The problem at this site on human Stonin-2 is how to cover a small hydrophobic patch while satisfying the polar, often basic, residues around it. The binder here is a nanobody, and the surface it faces consists mostly of loops and helical segments.

Target sequence: EEEITVDVRDEFSGIVSKGDNQILQHHVLTRIHILSFLSGLAECRLGLNDILVKGNEIVLRQDIMPTTTTKWIKLHECRFHGCVDEDVFHNSRVILFNPLDACRFELMRFRTVFAEKTLPFTLRTATSVNGAEVEVQSWLRMSTGFSANRDPLTQVPCENVMIRYPVPSEWVKNFRRESVLGEKSLKAKVNRGASFGSTSVSGSEPVMRVTLGTAKYEHAFNSIVWRINRLPDKNSASGHPHCFFCHLELGSDREVPSRFANHVNVEFSMPTTSASKASVRSISVEDKTDVRKWVNYSAHYSYQVALGSIW

Starting nanobody: EVQLLESGGGEVQPGGSLRLSCAASGFTFSDHYISWYRQAPGKQREWVSIIAEGGDTNYAESVKGRFTISRDNAKNTLYLQMSSLRAEDTAVYYCARNSSSPEWDYFDYWGQGTLVTVKP

Co-folded model of the target and the binder:
Amino acid sequence: EEEITVDVRDEFSGIVSKGDNQILQHHVLTRIHILSFLSGLAECRLGLNDILVKGNEIVLRQDIMPTTTTKWIKLHECRFHGCVDEDVFHNSRVILFNPLDACRFELMRFRTVFAEKTLPFTLRTATSVNGAEVEVQSWLRMSTGFSANRDPLTQVPCENVMIRYPVPSEWVKNFRRESVLGEKSLKAKVNRGASFGSTSVSGSEPVMRVTLGTAKYEHAFNSIVWRINRLPDKNSASGHPHCFFCHLELGSDREVPSRFANHVNVEFSMPTTSASKASVRSISVEDKTDVRKWVNYSAHYSYQVALGSIW
Amino acid sequence: EVQLLESGGGEVQPGGSLRLSCAASGFTFSDHYISWYRQAPGKQREWVSIIAEGGDTNYAESVKGRFTISRDNAKNTLYLQMSSLRAEDTAVYYCARNSSSPEWDYFDYWGQGTLVTVKP
Repeated sequence: EEEITVDVRDEFSGIVSKGDNQILQHHVLTRIHILSFLSGLAECRLGLNDILVKGNEIVLRQDIMPTTTTKWIKLHECRFHGCVDEDVFHNSRVILFNPLDACRFELMRFRTVFAEKTLPFTLRTATSVNGAEVEVQSWLRMSTGFSANRDPLTQVPCENVMIRYPVPSEWVKNFRRESVLGEKSLKAKVNRGASFGSTSVSGSEPVMRVTLGTAKYEHAFNSIVWRINRLPDKNSASGHPHCFFCHLELGSDREVPSRFANHVNVEFSMPTTSASKASVRSISVEDKTDVRKWVNYSAHYSYQVALGSIW
Repeated sequence: EVQLLESGGGEVQPGGSLRLSCAASGFTFSDHYISWYRQAPGKQREWVSIIAEGGDTNYAESVKGRFTISRDNAKNTLYLQMSSLRAEDTAVYYCARNSSSPEWDYFDYWGQGTLVTVKP
């Protein structure tokens, strides 16, 4: 059976402020991939919510895709696969192409901007350095409209949330040198009952604690990494924070910096949505009327929370 | 600072022509989408035309075929060639550097406007 699938993937990157995570700067890169199974000579047209085609769309009723947004976007720095007729695009903003058969490929990419006013959650972080001791605390709060109090059937989750706290490699060595044999520093214990309303904690003092997810040092990132599978969690009430806490003891004070780190890295994905509101308005396949047409949206976020200078 | 200075407005009879100009400064003109808007007395401001950094254009249906937007990146100047003018085209015309936000009206920089009057 003949079909065409259009995958629209937004990649948000940027820098946000430390307290309220106001977006200080950002980019969105949108990539569009095609996978098609079409017989014969397949000439296809893709219609995006490009502001330069507003009011000029000539689209057969059968080619219209379900409406996902009323917004129109600006496309910057468009780049195309060789199968796209770029002269047609520049003359009429129509994306005309002959797809590679049965082969997933990137049709185009472009730069645009984040379409919302706020990110799904905020991450406030406080650090202190006192001699050879470093403490890091973070409070993650769902933004309005993203809490567990909302209908979960209508809410798009943040998945595979990763929050990275850079740790200089020399500090990792210093902790190991000061530990008794048996590694105590940079380890995290995450007990399902150990935090936030349902924990049983023995008298010992763990190095790291989280109220949701897990935390451990990951050598691949040279960072302590707080991982959360899905937000909101059932306990993610509005205004109610999920917490990260870390206490580091360095083995030598000659390598202790005057501050810990100047940023925290945040990364997560959101399925079935776009960061920019980029939207496929139409898909046509020349001389065919029975093609199954699929559009998938996803967004990936990777940004820094700027901690600023405390000096 | 961003500045946009419109000129070229005036009185014209129906069917006549005018060319509006907008001199831009304070930003990298060649990197931006730039637009014309207009506002008739007692009415809301309405979009007229837009031009992308690469020269691609679009027009409101009410002016399509009669107005031509263009840009000269070397002179940092935006133009609107208006022809077949009608009484309904009477308005103050503004050039605007639209925000890169998808929302049309958010954070645009506007000129002071130039008046076009089409006498009946």

All structures and effects described here come from computational prediction, not measurement. Numbering is sequential along each chain, without an antibody scheme.

At the start, the binder's Y33, I50 and W104 gather around target I51, and binder N58 hydrogen-bonds to the nearby target backbone. Binder D56 and E103 form salt bridges with target R93 and K71, respectively. Each mutant is made from the best design so far, which I call the template, and is compared with it.

S101T, in CDR3, is predicted to be tolerated, with no real gain. The serine has no stable partner, and threonine only grazes target V113. The pose shifts, bringing binder S100 against target H76 and binder P102 against target Q25 and H26, while binder Y33 leaves target I51. These changes may offset each other, and the template stays.

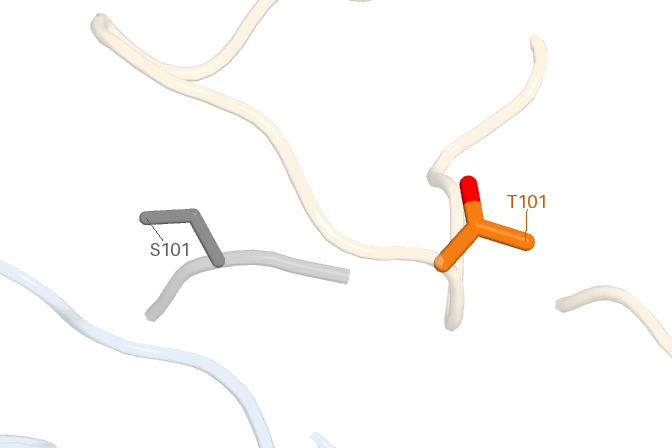
S101T, with the old binder laid onto the new pose, the old side chain gray and the new one orange; target residues, blue in these close-ups, are too distant to draw here. Dashes in these pictures mark polar contacts in a single prediction; the description keeps to bonds found in a majority of the models.

With S100H, one position earlier, predicted binding is essentially unchanged. Serine lightly touches target K74 and V113, and histidine only brushes V113. Binder N98 and the backbone of S101 gain hydrogen bonds to target K74, and binder E53 meets target H76, but these bring no net benefit. The replacement is not kept.

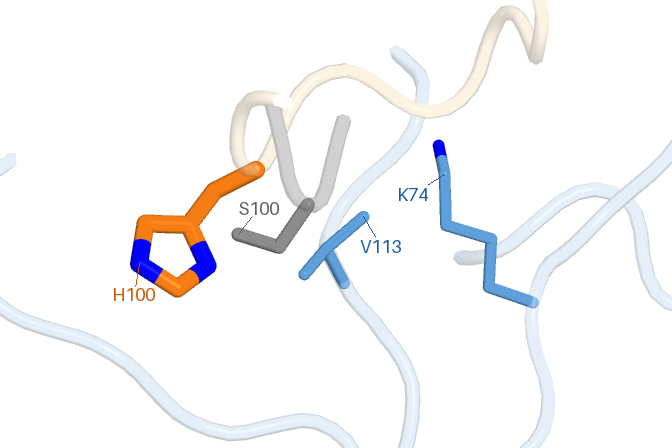
S100H, shown with target K74 and V113.

S100D makes predicted binding stronger. Where serine made only glancing contact, aspartate forms a salt bridge with target K74. Binder I50 also settles against target L52, and binder E53 against target H76. Since histidine made no difference here, the negative charge is the likely advantage. This mutant becomes the template.

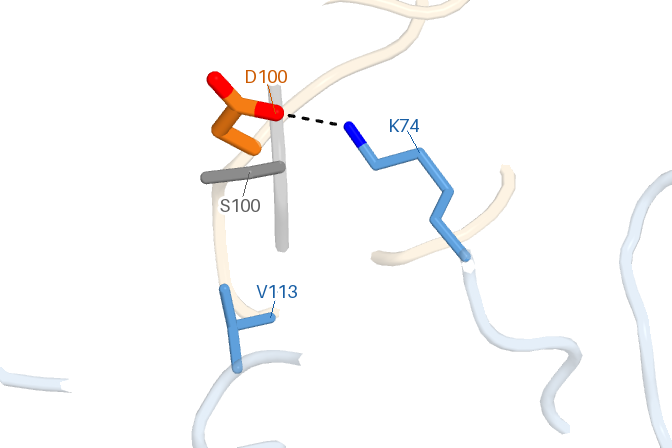
S100D, shown with target K74 and V113.

P102R, further along CDR3, is predicted to be severely damaging. Proline rests against target A115 and E116, whereas the arginine mutant cannot be placed on the target with confidence. Losing proline may loosen the loop, and a long cationic side chain is probably unwelcome among the target's lysines. Proline stays.

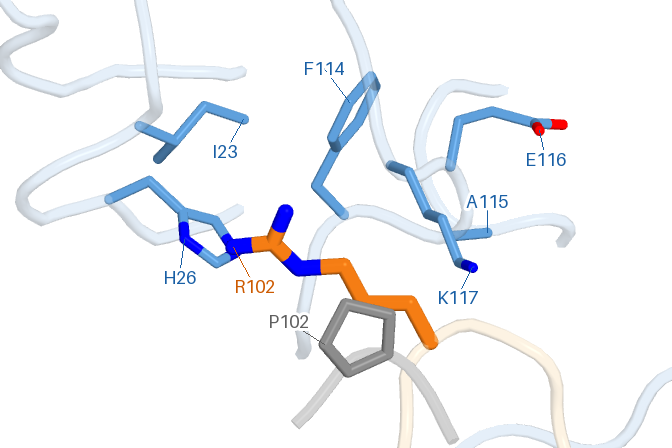
P102R, with target I23, H26, F114, A115, E116 and K117.

Combining A52T in CDR2 with W104V in CDR3 leaves predicted binding about level. Alanine skims target L52 and R93, while threonine sits more firmly against L52. At binder position 104, neither the template's tryptophan nor valine holds a lasting contact. Binder N98 gains contact with target K74, and binder P102 with target K71 and K117, but binder Y33 loses a hydrogen bond to target R93. The separate effects of the replacements are unknown, and neither is carried forward.

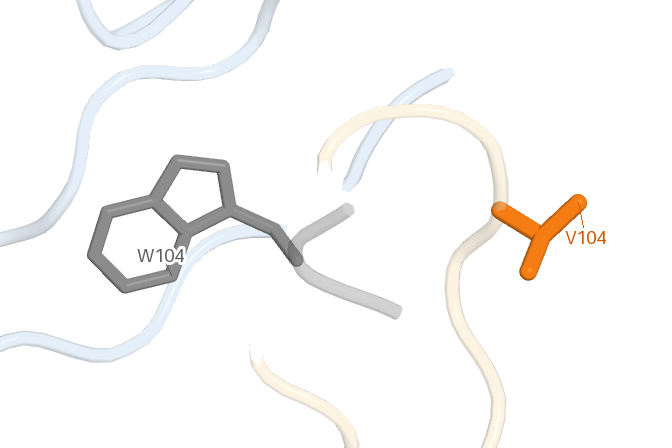
W104V, with the old binder laid onto the new pose and no target residue near enough to draw.

The CDR3 mutant D100K is far less likely to bind, by the model. It removes the aspartate paired with target K74, and no reliable pose emerges. Putting one lysine beside another plausibly turns attraction into repulsion, which fits the earlier gain from an acid here. The template keeps D100.

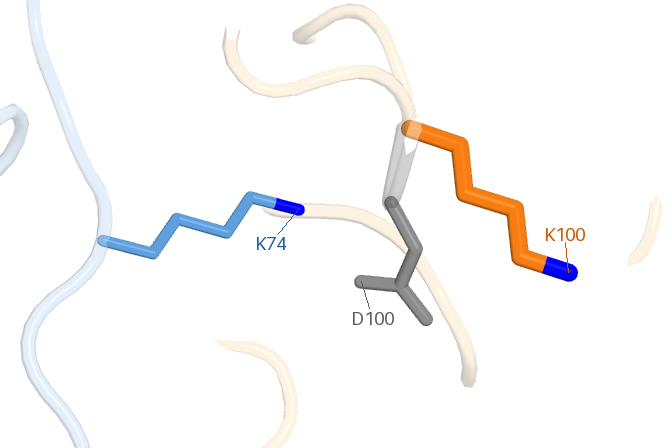
D100K, shown with target K74.

Together, A52S in CDR2 and S101Y in CDR3 are predicted to be advantageous. Serine at 52, like alanine, only just reaches target L52. Tyrosine at 101 lies against target A115, where the old serine had no consistent partner. Hydrogen bonds form from binder N58 to the target K54 backbone and from framework K64 to target N56, although binder P102 loses target E116. The aromatic contact is a tempting explanation, but neither replacement is tested alone. Both enter the template.

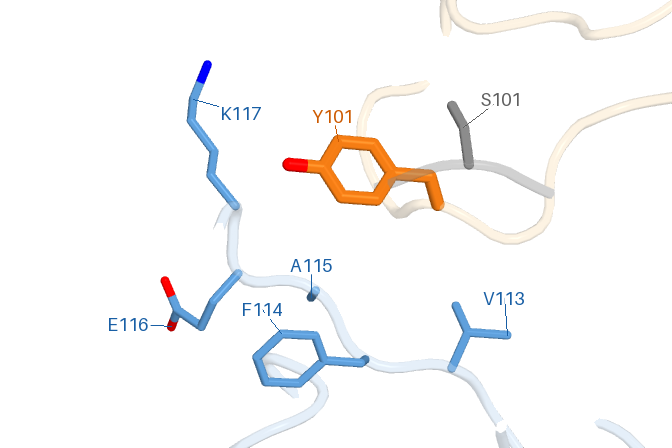
S101Y, beside target V113, F114, A115, E116 and K117.

Predicted binding becomes much weaker with N98M, near the start of CDR3. Asparagine makes marginal contact with target K74, and with methionine the model finds no convincing arrangement. That slight contact hardly explains so large a loss, though a longer, nonpolar side chain may fit poorly beside the lysine's charge. The mutant is dropped.

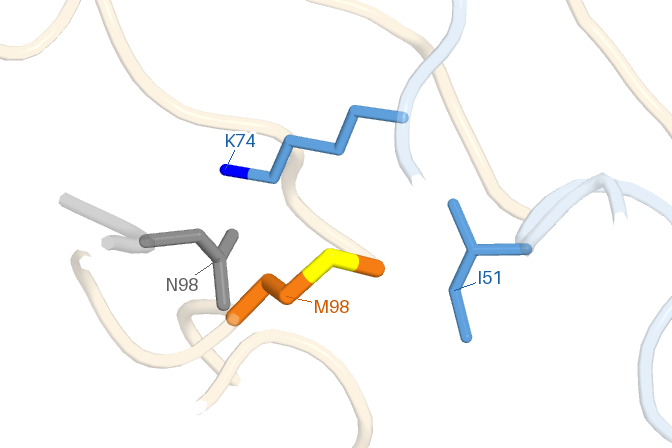
N98M, shown with target I51 and K74.

D100A, in the same loop, is predicted to be highly damaging. In the current template, the aspartate lies against target V113 rather than bridging to K74, and the alanine mutant has no dependable pose. The acid therefore seems to matter beyond one particular salt bridge, perhaps through broader electrostatic attraction or the shape of the loop. Aspartate is retained.

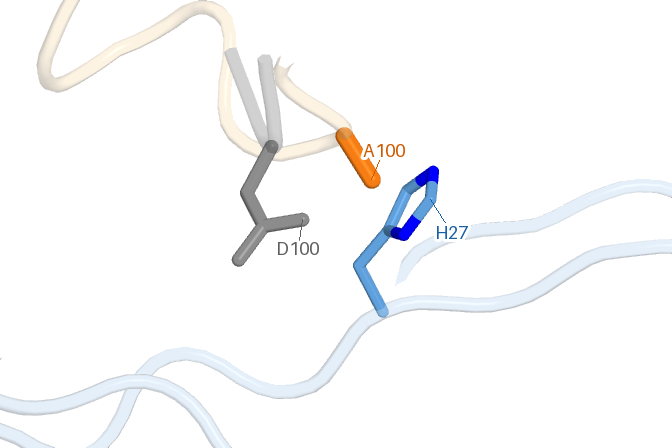
D100A, with the old binder laid onto the new pose and target H27 drawn.

By the model, the CDR3 replacement E103N makes the nanobody less likely to bind. Glutamate forms a salt bridge with target K71, while the shorter, neutral asparagine finds no regular partner. Binder K64 also loses its hydrogen bond to target N56. New contacts from binder Y59, Y101 and P102 to target N56, L24 and I23, respectively, apparently fail to compensate, so the template is unchanged.

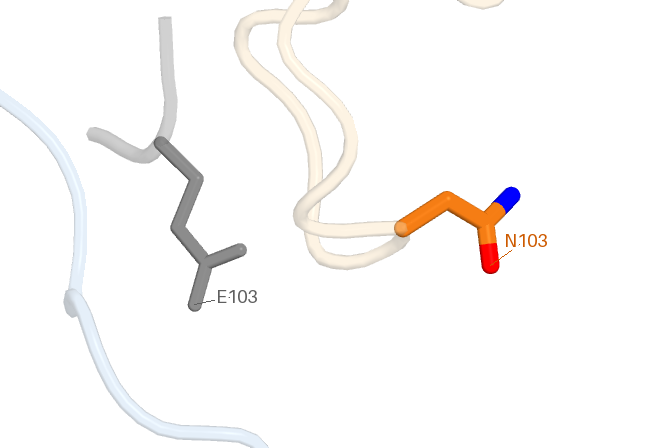
E103N, with the old binder laid onto the new pose and no target residue within drawing range.

N98E is predicted to be tolerated, without improving on the template. A faint contact with target K74 becomes a hydrogen bond, but through the glutamate's backbone. Binder E53 gains a bond to the target E77 backbone, and binder Y101 meets target K71. Against that, binder N58 and K64 lose contacts with target L52, K54 and N56, and binder D31 approaches the like-charged target E77. Any benefit from the added charge may be spent on this rearrangement, and the replacement is left out.

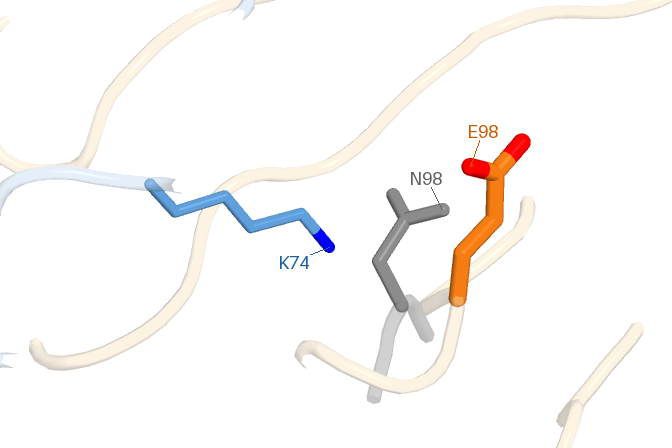
N98E, shown with target K74.

N98D, at the same position, gives stronger predicted binding. Aspartate rests against target K74, which asparagine scarcely reached, and the other contacts hold. It adds negative charge while keeping nearly the shape of asparagine. Read alongside methionine and glutamate, this suggests that both short length and charge count here. The template takes on D98.

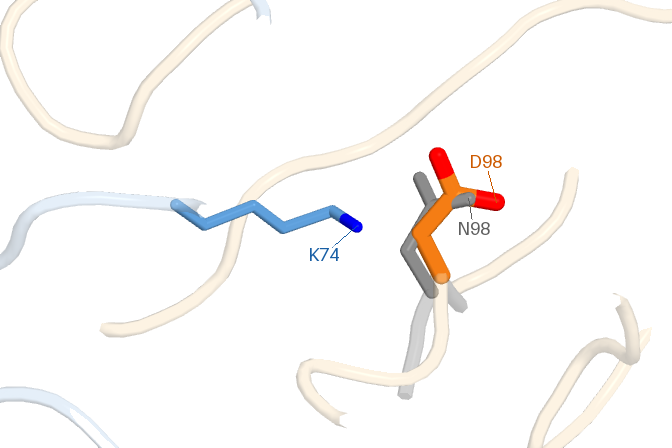
N98D, shown with target K74.

In CDR2, D56L is predicted to be very damaging. Aspartate hydrogen-bonds to target H90 and forms a salt bridge with R93. Leucine leans on target N91 and R93, but its side chain can make neither polar interaction. The interface also reorganizes: binder Y33, W47 and I50 find new contacts, while Y33 loses target I51 and binder E53 and D100 lose hydrogen bonds to target H76. The aspartate probably anchors this edge of the site, and it stays.

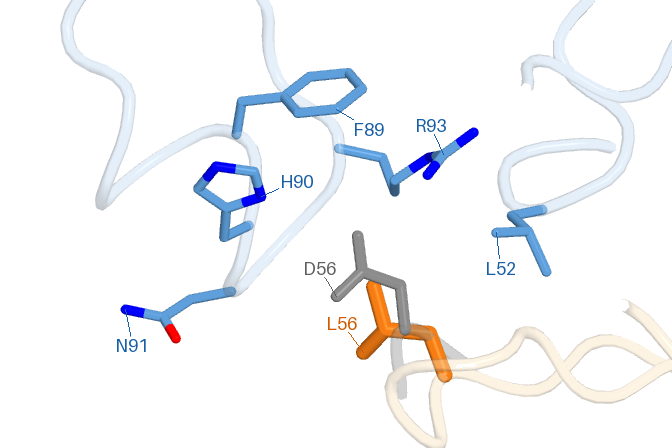
D56L, with target L52, F89, H90, N91 and R93.

S52T, also in CDR2, leaves predicted binding far weaker. Threonine presses against target L52, which serine only brushed, and the pose shifts. Binder Y33, I50 and E53 gain contacts, but binder N58 loses its hold on target L52 and on the backbone of I51 and K54. The extra methyl group may push this segment out of alignment. Threonine was tolerated earlier alongside W104V in a different template, so the penalty appears to depend on context. Serine is kept.

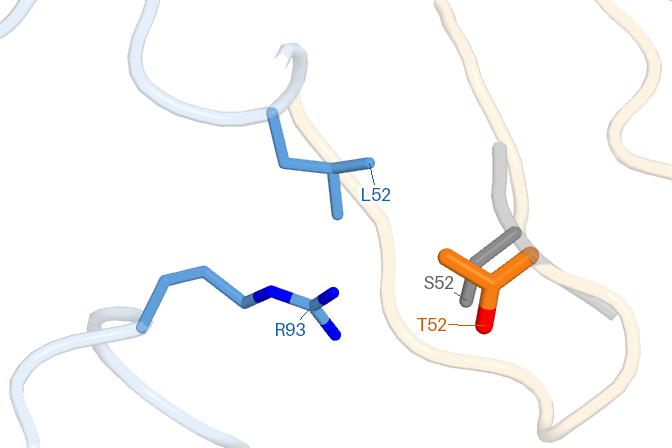
S52T, shown with target L52 and R93.

The best design overall is the N98D mutant, which carries A52S, N98D, S100D and S101Y relative to the start. Its predicted binding is far stronger than the starting nanobody's, and its interface is modelled with moderate confidence.

Final nanobody: EVQLLESGGGEVQPGGSLRLSCAASGFTFSDHYISWYRQAPGKQREWVSIISEGGDTNYAESVKGRFTISRDNAKNTLYLQMSSLRAEDTAVYYCARDSDYPEWDYFDYWGQGTLVTVKP

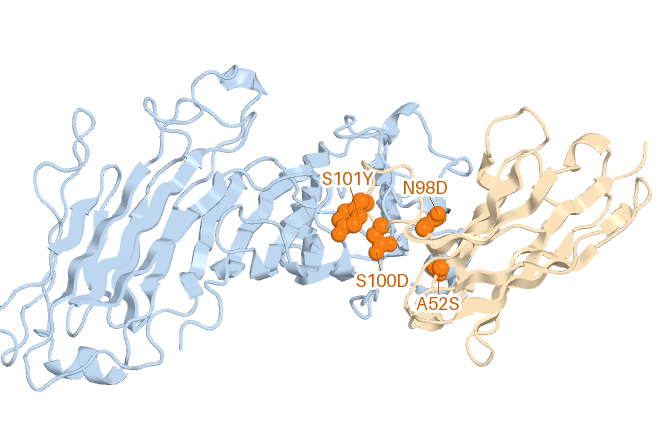
The whole final complex, with the target pale blue, the binder pale orange and the side chains that differ from the start as orange spheres.

The predictions favor a binder that covers the hydrophobic patch and surrounds it with well-placed acids. Binder Y33 lies across target I51, L52 and K74 through H76, with binder I50 also covering I51 and binder N58 fastening the target backbone, although none of these positions was varied. The favored acids are aspartate at binder 56 for target H90 and R93, aspartate at 98 beside target K74, and aspartate at 100, which ends up against target H76 and V113. Glutamate at binder 103 reaches a target lysine, K71 earlier and K277 in the final model.

Proline at binder 102 is worth keeping, as is the combination of a small serine at 52 with tyrosine at 101, whose ring finishes against target H26 and V113. The predictions argue against positive charge at binder 100 or 102, removing the acids at 56, 100 or 103, a long nonpolar side chain at 98 and, in the final background, a branched one at 52.